# Design review: an antibody Fv against dihydroneopterin aldolase

Target, dihydroneopterin aldolase from Pseudomonadota: MVEYTILLEGLEVTIGLGIHDHERATPQRVAVSVWLTCAYDAVPADLIEAVVDYDYLRAGIRALAATRHIELQETLCEEVARLALAADPRVRSVKVRSMKLDVYPDARVGCEVERMRD

Starting Fv, numbered sequentially along each chain: VH: QVQLQQSGPRLVRPSQTLSLTCAISGDSVSNKDVFWSWIRQSPSRGLEWLGRTFYGGVWINDYAVSVKSRITVNPDTSRNQFTLQLNSVTPEDTALYYCARDAYLNEDTTSTAIDYWGQGTLVTVSS VL: QSALTQPASVSGSPGQSITISCTGTSSDYVDMDGVNWYQQHPDKAPKVLLYEVSKRFSGVSSRFSGSKSGNTASLTISGLQAEDQADYHCSSLSPYLGIVFGGGTKLTVL

Predicted complex (target, then binder):
């Protein structure tokens, strides 16, 4: 068994996120990062279908951002984690980080979750 | 060339379930770059979006608030189609119903536009 | 109250330019940078003309153009032709309502 980490780092979306009135009024910039721990029985062949395809992950995150307002960053992270684990059975675990980009001029604030396949 | 072919009954009794089917050719219902939508049109309300489904590792559904308690949009990957079920219909649900492909036309944004429409099905809800 | 407001009708003579407005309300938070425009002839399904305010869909004539100022998007049809007589709909996303459509504008070519 060999393990690889696939990264989708800093995917920026404009999304309705948060519980404050100004957040409900205006979508905000959020950077989403995902680390997939992928397990293979052996070193993959040099073929696209032999590895986990992160294009589905990018598409899924963009779709979540495009659907509806999400109240909590924790909810966003949980939905992205669920999406990532469901997309390919070779994904053994996932770490998701969500960062609000516009809250402070000198800092970013966010939420991070790690989930394992049972 | 993408084509959307609708089918289903044109007359539904009040309190019953309206069911329509949209068969897709030239694309896959599980295409990760598009949403599959149902929209209706009536003289009193104009065009009204009802809901959509999307495959991105899991199926994601998004329904209009006005029908959320009554609507289900179901994909069927084996037949390459998606269905609308609208429960407990009233005469106010009488409309011309469209299925539609709702696509990201600009990969740099998350906004979408409907680039293909079905032919339309006029559904009358009447005793 | 519609989340996107359009005039009910506009008219023009062949060769003129006309403009159809689409105004979002702040209370529904409609994404005015994502406004799409659809043309609908009688007894036909709508078809997309513009997306993201001003981008023309493939095969759409350059006589159709779009712009935005504040919460108002505008569709302009220059060199008006008889076949432009149709209904025109604007649409975009509200994170609370989902996809919304304007009430539609009937264009009459005199």
């Amino acid at each position: 068994m060999v393990e690889y980490t696939i990264l989708l780092e800093g995917l920026e979306v404009t999304i309705g996120l948060g519980i404050h009135d100004h957040e409900r009024a205006t979508p905000q910039r959020v950077a989403v990062s995902v680390w997939l721990t992928c397990a293979y029985d052996a070193v993959p062949a040099d073929l696209i279908e032999a590895v986990v395809d992160y294009d589905y992950l990018r598409a899924g995150i963009r779709a979540l951002a495009a659907t509806r307002h999400i109240e909590l960053q924790e909810t966003l992270c949980e939905e992205v984690a669920r999406l990532a684990l469901a997309a390919d059975p070779r994904v053994r675990s996932v770490k998701v980080r969500s960062m609000k980009l516009d809250v402070y001029p000198d800092a970013r604030v966010g939420c991070e979750v790690e989930r394992m396949r049972d | 060339q993408v084509q959307l072919q609708q089918s289903g009954p044109r007359l539904v009794r009040p309190s019953q379930t309206l069911s329509l089917t949209c068969a897709i050719s030239g694309d896959s219902v599980s295409n990760k770059d598009v949403f599959w939508s149902w929209i209706r049109q009536s003289p009193s309300r104009g065009l009204e979006w009802l809901g959509r489904t999307f495959y991105g590792g899991v199926w994601i559904n998004d329904y209009a608030v006005s029908v959320k308690s009554r609507i289900t949009v179901n994909p069927d990957t084996s037949r390459n189609q998606f269905t609308l079920q609208l429960n407990s219909v009233t005469p106010e649900d009488t409309a011309l119903y469209y299925c539609a492909r709702d696509a990201y036309l600009n990969e740099d944004t998350t906004s979408t536009a409907i680039d293909y429409w079905g032919q339309g099905t006029l559904v009358t809800v009447s005793s | 109250q519609s989340a996107l407001t359009q005039p009910a009708s506009v008219s023009g003579s062949p060769g003129q330019s006309i403009t159809i407005s689409c105004t979002g309300t702040s209370s529904d938070y409609v994404d005015m940078d994502g406004v799409n425009w659809y043309q609908q002839h009688p007894d036909k399904a709508p078809k997309v003309l513009l997306y993201e305010v001003s981008k023309r869909f493939s095969g759409v004539s350059s006589r159709f153009s779009g712009s935005k100022s504040g919460n108002t998007a505008s569709l302009t049809i220059s060199g008006l032709q008889a076949e432009d007589q149709a209904d025109y709909h604007c649409s975009s996303l509200s994170p609370y309502l989902g996809i919304v459509f304007g009430g539609g504008t009937k264009l009459t070519v005199l």

Nothing was assayed; all structures and effects on binding were computed predictions.

## CDR-H3 and CDR-L3

VH Tyr104→Phe raised predicted binding. The tyrosine had hydrogen-bonded to the backbone of target Ala63, whereas phenylalanine lay against target Arg62 and Ala66, and VH Thr110 gained contact with target Ala65 and Ala66. This alanine-rich helix apparently suited a plain aromatic ring better than one bearing a hydroxyl. The mutant became the baseline.

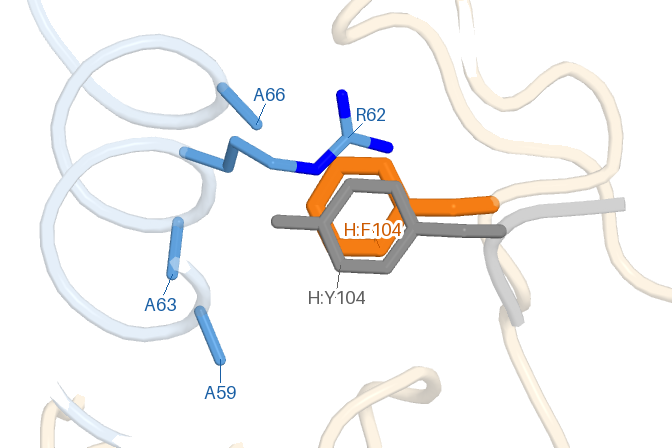
VH Tyr104→Phe, with the old side chain gray, the new one orange, and target Ala59, Arg62, Ala63 and Ala66 blue. These views use one predicted model apiece and draw its polar contacts as dashes; only those that persist from model to model count as bonds in the text.

Swapping in VL Tyr96→Asn left an about equally good predicted binder. Asparagine kept the hydrogen bond to the backbone of target Arg24 but gave up the ring's packing and the bonds to target Arg68 and His69. New contacts elsewhere, including VL Tyr29 against target Thr26 and Pro27, may have compensated. The baseline kept tyrosine.

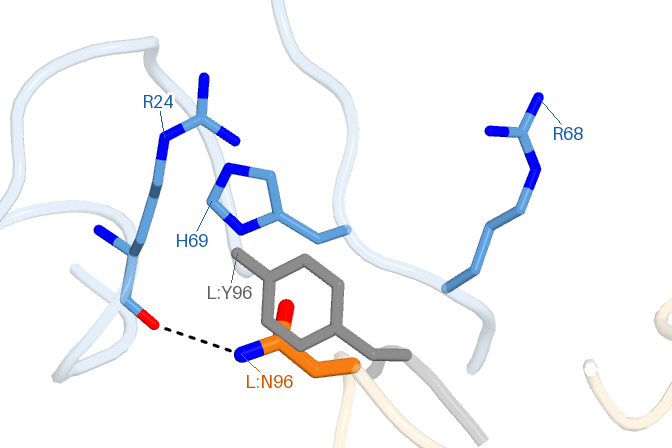
VL Tyr96→Asn beside target Arg24, Arg68 and His69.

Modelled binding after VL Pro95→Gly was stronger. Glycine lost proline's packing against target His69 but preserved the bond between their backbones, and VL Tyr96 gained a hydrogen bond to target Glu71. Removing the rigid ring may have let the loop settle more comfortably. The mutation was carried forward.

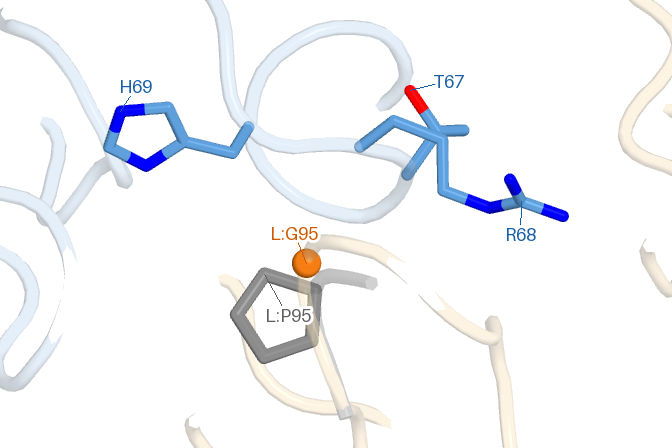
VL Pro95→Gly beside target Thr67, Arg68 and His69.

## CDR-H2 and the surrounding loops

With VH Gly56→Val/VH Ile60→Trp/VH Phe104→Arg/VL Tyr96→Trp, computed binding came out far weaker than for the baseline. Previously, VH Gly56 had grazed the target, VH Ile60 had rested on target Gly60, and both aromatic rings had been packed into the interface. The mutant could not be placed reliably, so crowding or the added charge remained only possible causes, and no single mutation could be blamed. None was kept.

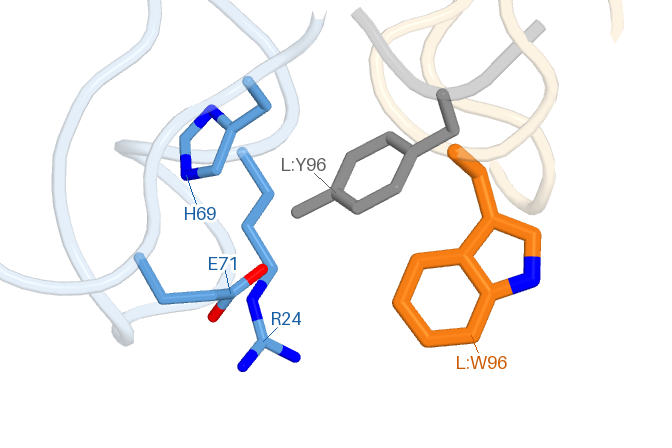
VL Tyr96→Trp with target Arg24, His69 and Glu71.

The VL Gly95→His mutant looked like a step backward in the predictions. Histidine retained the backbone bond to target His69, packed against target Gly16, Pro27 and His69, and bonded to the backbone of target Thr67. VL Leu93, however, lost touch with that threonine. Fitting the larger side chain may have cost more than its contacts repaid, and glycine stayed.

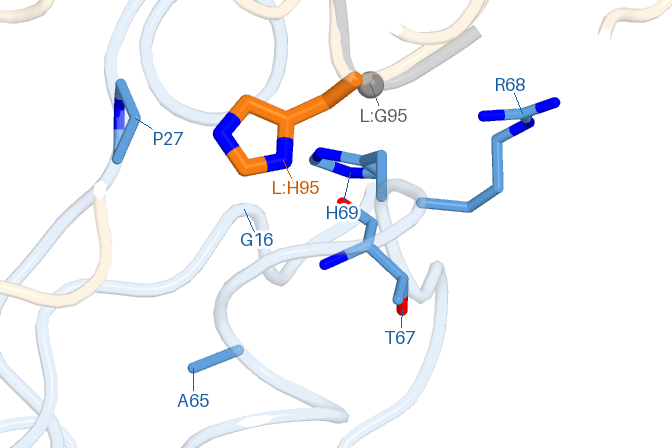
VL Gly95→His among target Gly16, Pro27, Thr67, Arg68 and His69.

VH Gly56→Glu/VH Thr109→Asn/VL Asp31→His/VL Leu93→Asp rendered the Fv a much less potent predicted binder than the baseline. Before, the backbone of VH Thr109 had bonded to target Arg62, VL Leu93 had leaned on target Thr67, and the other two residues had only brushed the surface. No trustworthy complex emerged. Placing carboxylates near nonpolar surface could have been costly, but the mutations were not tested separately, and all were dropped.

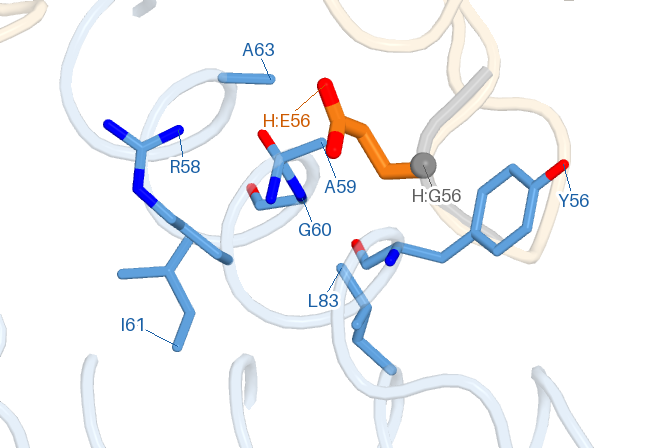
VH Gly56→Glu, overlaid on the earlier design's pose, near target Tyr56, Ala59, Gly60 and Leu83.

For VH Ser30→Thr/VH Phe54→Leu/VH Gly56→Ala/VL Gly95→Ala, predicted binding went up. VH Leu54 kept the contact with target Ala63 and relinquished target Ala59, which the new methyl group of VH Ala56 met. VL Ala95 added packing against target His69 while holding the backbone bond, and VL Tyr29 gained a hydrogen bond to target Asp21. VH position 30 made no lasting contact in either form. Small nonpolar groups plausibly improved the fit, though the credit belonged to the whole set, which became the baseline.

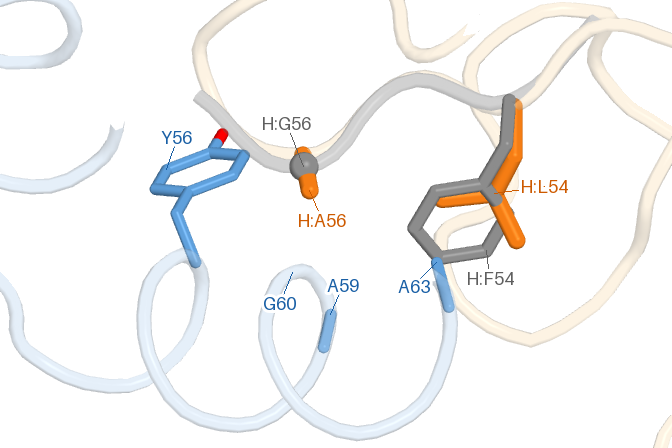
VH Phe54→Leu/VH Gly56→Ala against target Tyr56, Ala59, Gly60 and Ala63.

## CDR-H3 around target Arg62

Introducing VH Phe104→Gly left a weaker binder in the model. The ring had covered target Arg62 and Ala66, while glycine made no consistent contact. VH Thr109 also lost its bond to target Arg62, and VH Thr110 let go of target Val13 and Thr14, suggesting that the ring helped brace the loop. Phenylalanine was retained.

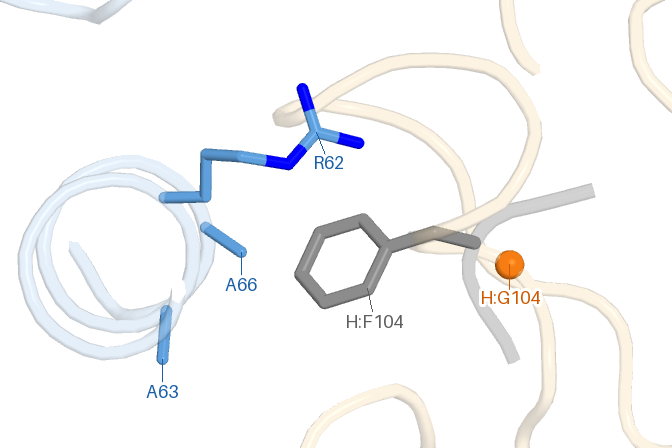
VH Phe104→Gly beside target Arg62, Ala63 and Ala66.

Expected binding after VH Glu107→Arg was about the same. Both residues bonded to target Arg62 through their own backbone, which probably explained why reversing the charge mattered so little. Extra hydrogen bonds between VH Thr110 and target Thr14 brought no evident benefit, and the baseline stood.

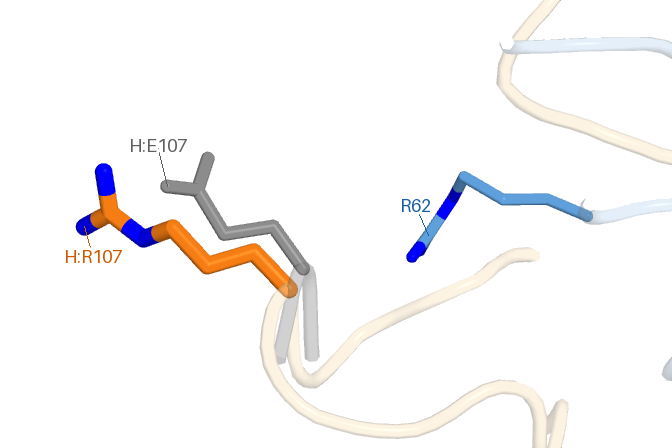
VH Glu107→Arg beside target Arg62.

## CDR-H2 and the flank of CDR-L3

With VH Leu54→Gly/VH Tyr55→Leu/VH Ala56→Tyr/VL Gly98→Asp, predicted binding fell far below the baseline. The three original VH residues had contacted target Ala63, Tyr56 and Ala59, respectively, while VL Gly98 had no regular partner. Rearranging large and small side chains may have spoiled the match to the helix, but without a dependable pose the cause remained unresolved. The set was discarded.

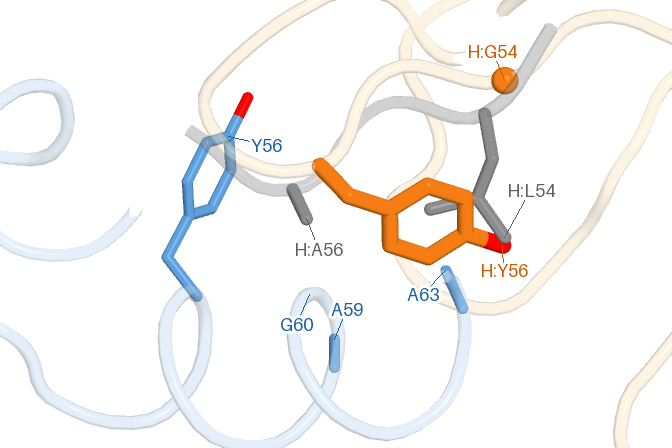
VH Leu54→Gly/VH Ala56→Tyr with target Tyr56, Ala59, Gly60 and Ala63.

Frankly, the VH Ala56→Trp mutant looked like a large step backward in modelled binding. Alanine had packed only against target Ala59; tryptophan also reached target Tyr56, Gly60 and Leu83 and hydrogen-bonded to that tyrosine. Despite further gains nearby, VH Lys32 lost target Asp55 and Ala59, and VH Phe35 lost target Ala63. The bulky indole seemed to shift the Fv out of its seat on the helix, and alanine stayed.

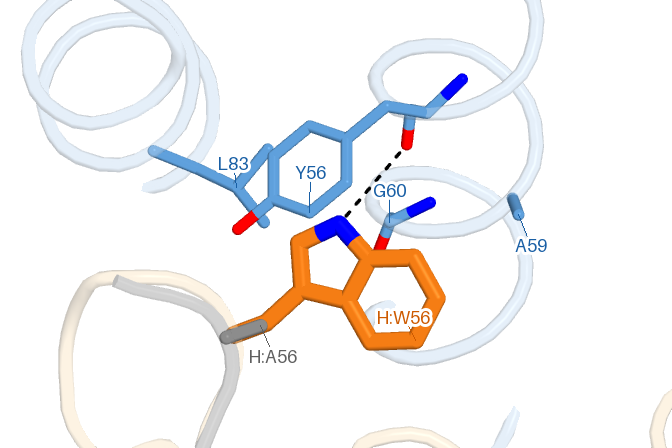
VH Ala56→Trp, with the old binder overlaid on the new pose, near target Tyr56, Ala59, Gly60 and Leu83.

VL Gly98→Arg was predicted to render the Fv far less potent at binding than the baseline. Neither residue engaged the target steadily, so the effect was presumably indirect, perhaps through loop shape or added charge. The salt bridge from VH Asp62 to target Arg68 disappeared, and VL Tyr29 traded target Asp21 and Arg24 for Thr26 and Pro27. The mutation was not kept.

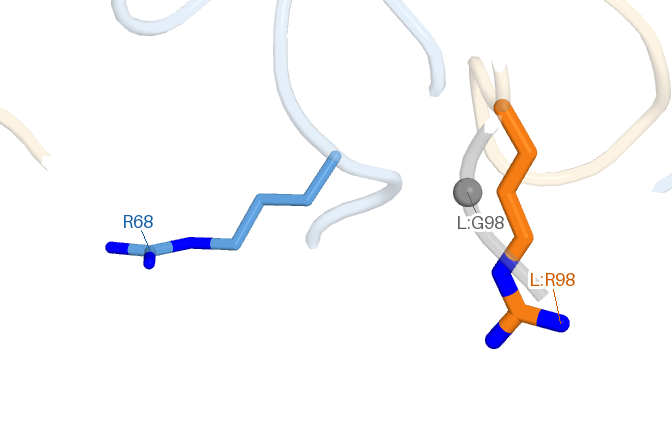
VL Gly98→Arg with target Arg68.

## CDR-L1 and CDR-H3

For VL Tyr29→Gly, computed binding went down. Tyrosine had hydrogen-bonded to target Asp21 and lain across target Arg24 and Ala25, a pair that glycine merely skimmed. VH Phe35 also lost contact with target Ala66 and Thr67. The tyrosine's reach appeared useful at this helical patch, and it was retained.

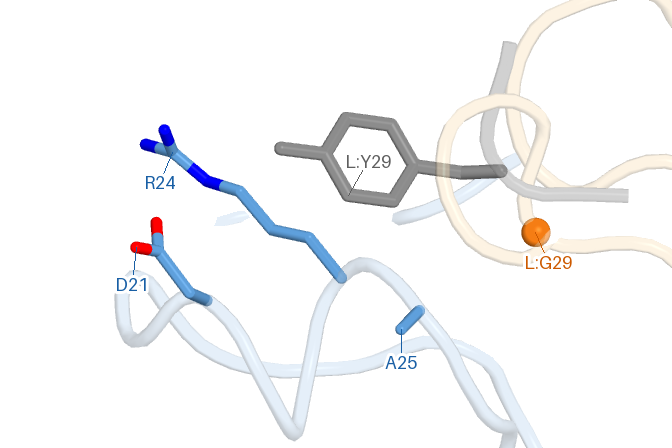
VL Tyr29→Gly beside target Asp21, Arg24 and Ala25.

Swapping in VH Thr110→Val left predicted affinity essentially unchanged. The similarly shaped valine kept the packing against target Val13, Arg62 and Ala65, added target Ala66, and lost the bond to the backbone of target Thr14. Shape seemed to matter more than the hydroxyl, and the baseline kept threonine.

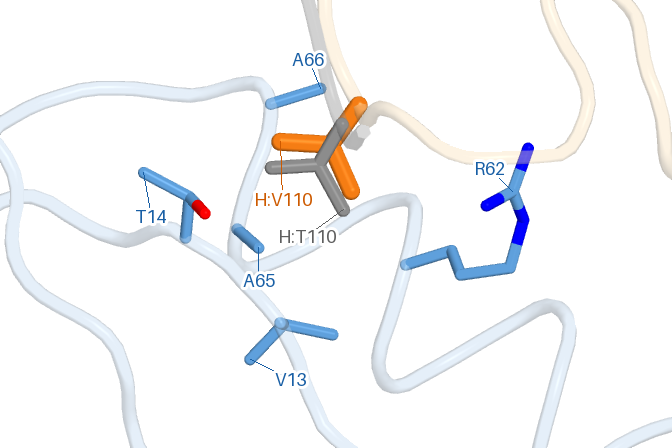
VH Thr110→Val among target Val13, Thr14, Arg62, Ala65 and Ala66.

## The whole interface

The best design differed from the start by VH Ser30→Thr/VH Phe54→Leu/VH Gly56→Ala/VH Tyr104→Phe/VL Pro95→Ala. Its predicted binding was far stronger, and its interface was modelled with confidence.

Best design: VH: QVQLQQSGPRLVRPSQTLSLTCAISGDSVTNKDVFWSWIRQSPSRGLEWLGRTLYAGVWINDYAVSVKSRITVNPDTSRNQFTLQLNSVTPEDTALYYCARDAFLNEDTTSTAIDYWGQGTLVTVSS VL: QSALTQPASVSGSPGQSITISCTGTSSDYVDMDGVNWYQQHPDKAPKVLLYEVSKRFSGVSSRFSGSKSGNTASLTISGLQAEDQADYHCSSLSAYLGIVFGGGTKLTVL

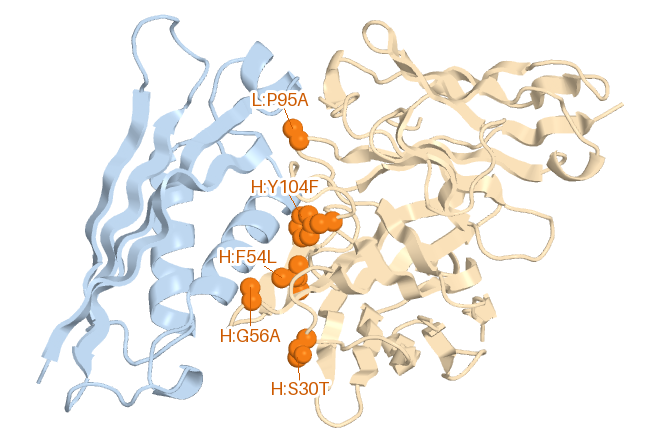
The final complex, with the target pale blue, the Fv pale orange and side chains that differ from the start as orange spheres.

Along the target helix from Asp55 to Thr67, the predictions favored nonpolar packing: phenylalanine at VH 104 and, as part of a combined change, leucine at VH 54 with alanine at VH 56. VH Lys32, Phe35, Tyr55 and Ile60 completed that surface. At target Arg68 and His69, the better designs kept the VH Asp62 salt bridge and a backbone bond from a small residue at VL 95. Near target Asp21 and Arg24, they kept tyrosine at VL 29.

VL 96, VH 107 and VH 110 each tolerated the one substitution tested alone. The predictions disfavored bulk at VH 56 or VL 95, arginine in place of VL Gly98, and stripping the rings from VH 104 or VL 29. Larger side chains that gained contacts while displacing their neighbors' contacts were a poor trade.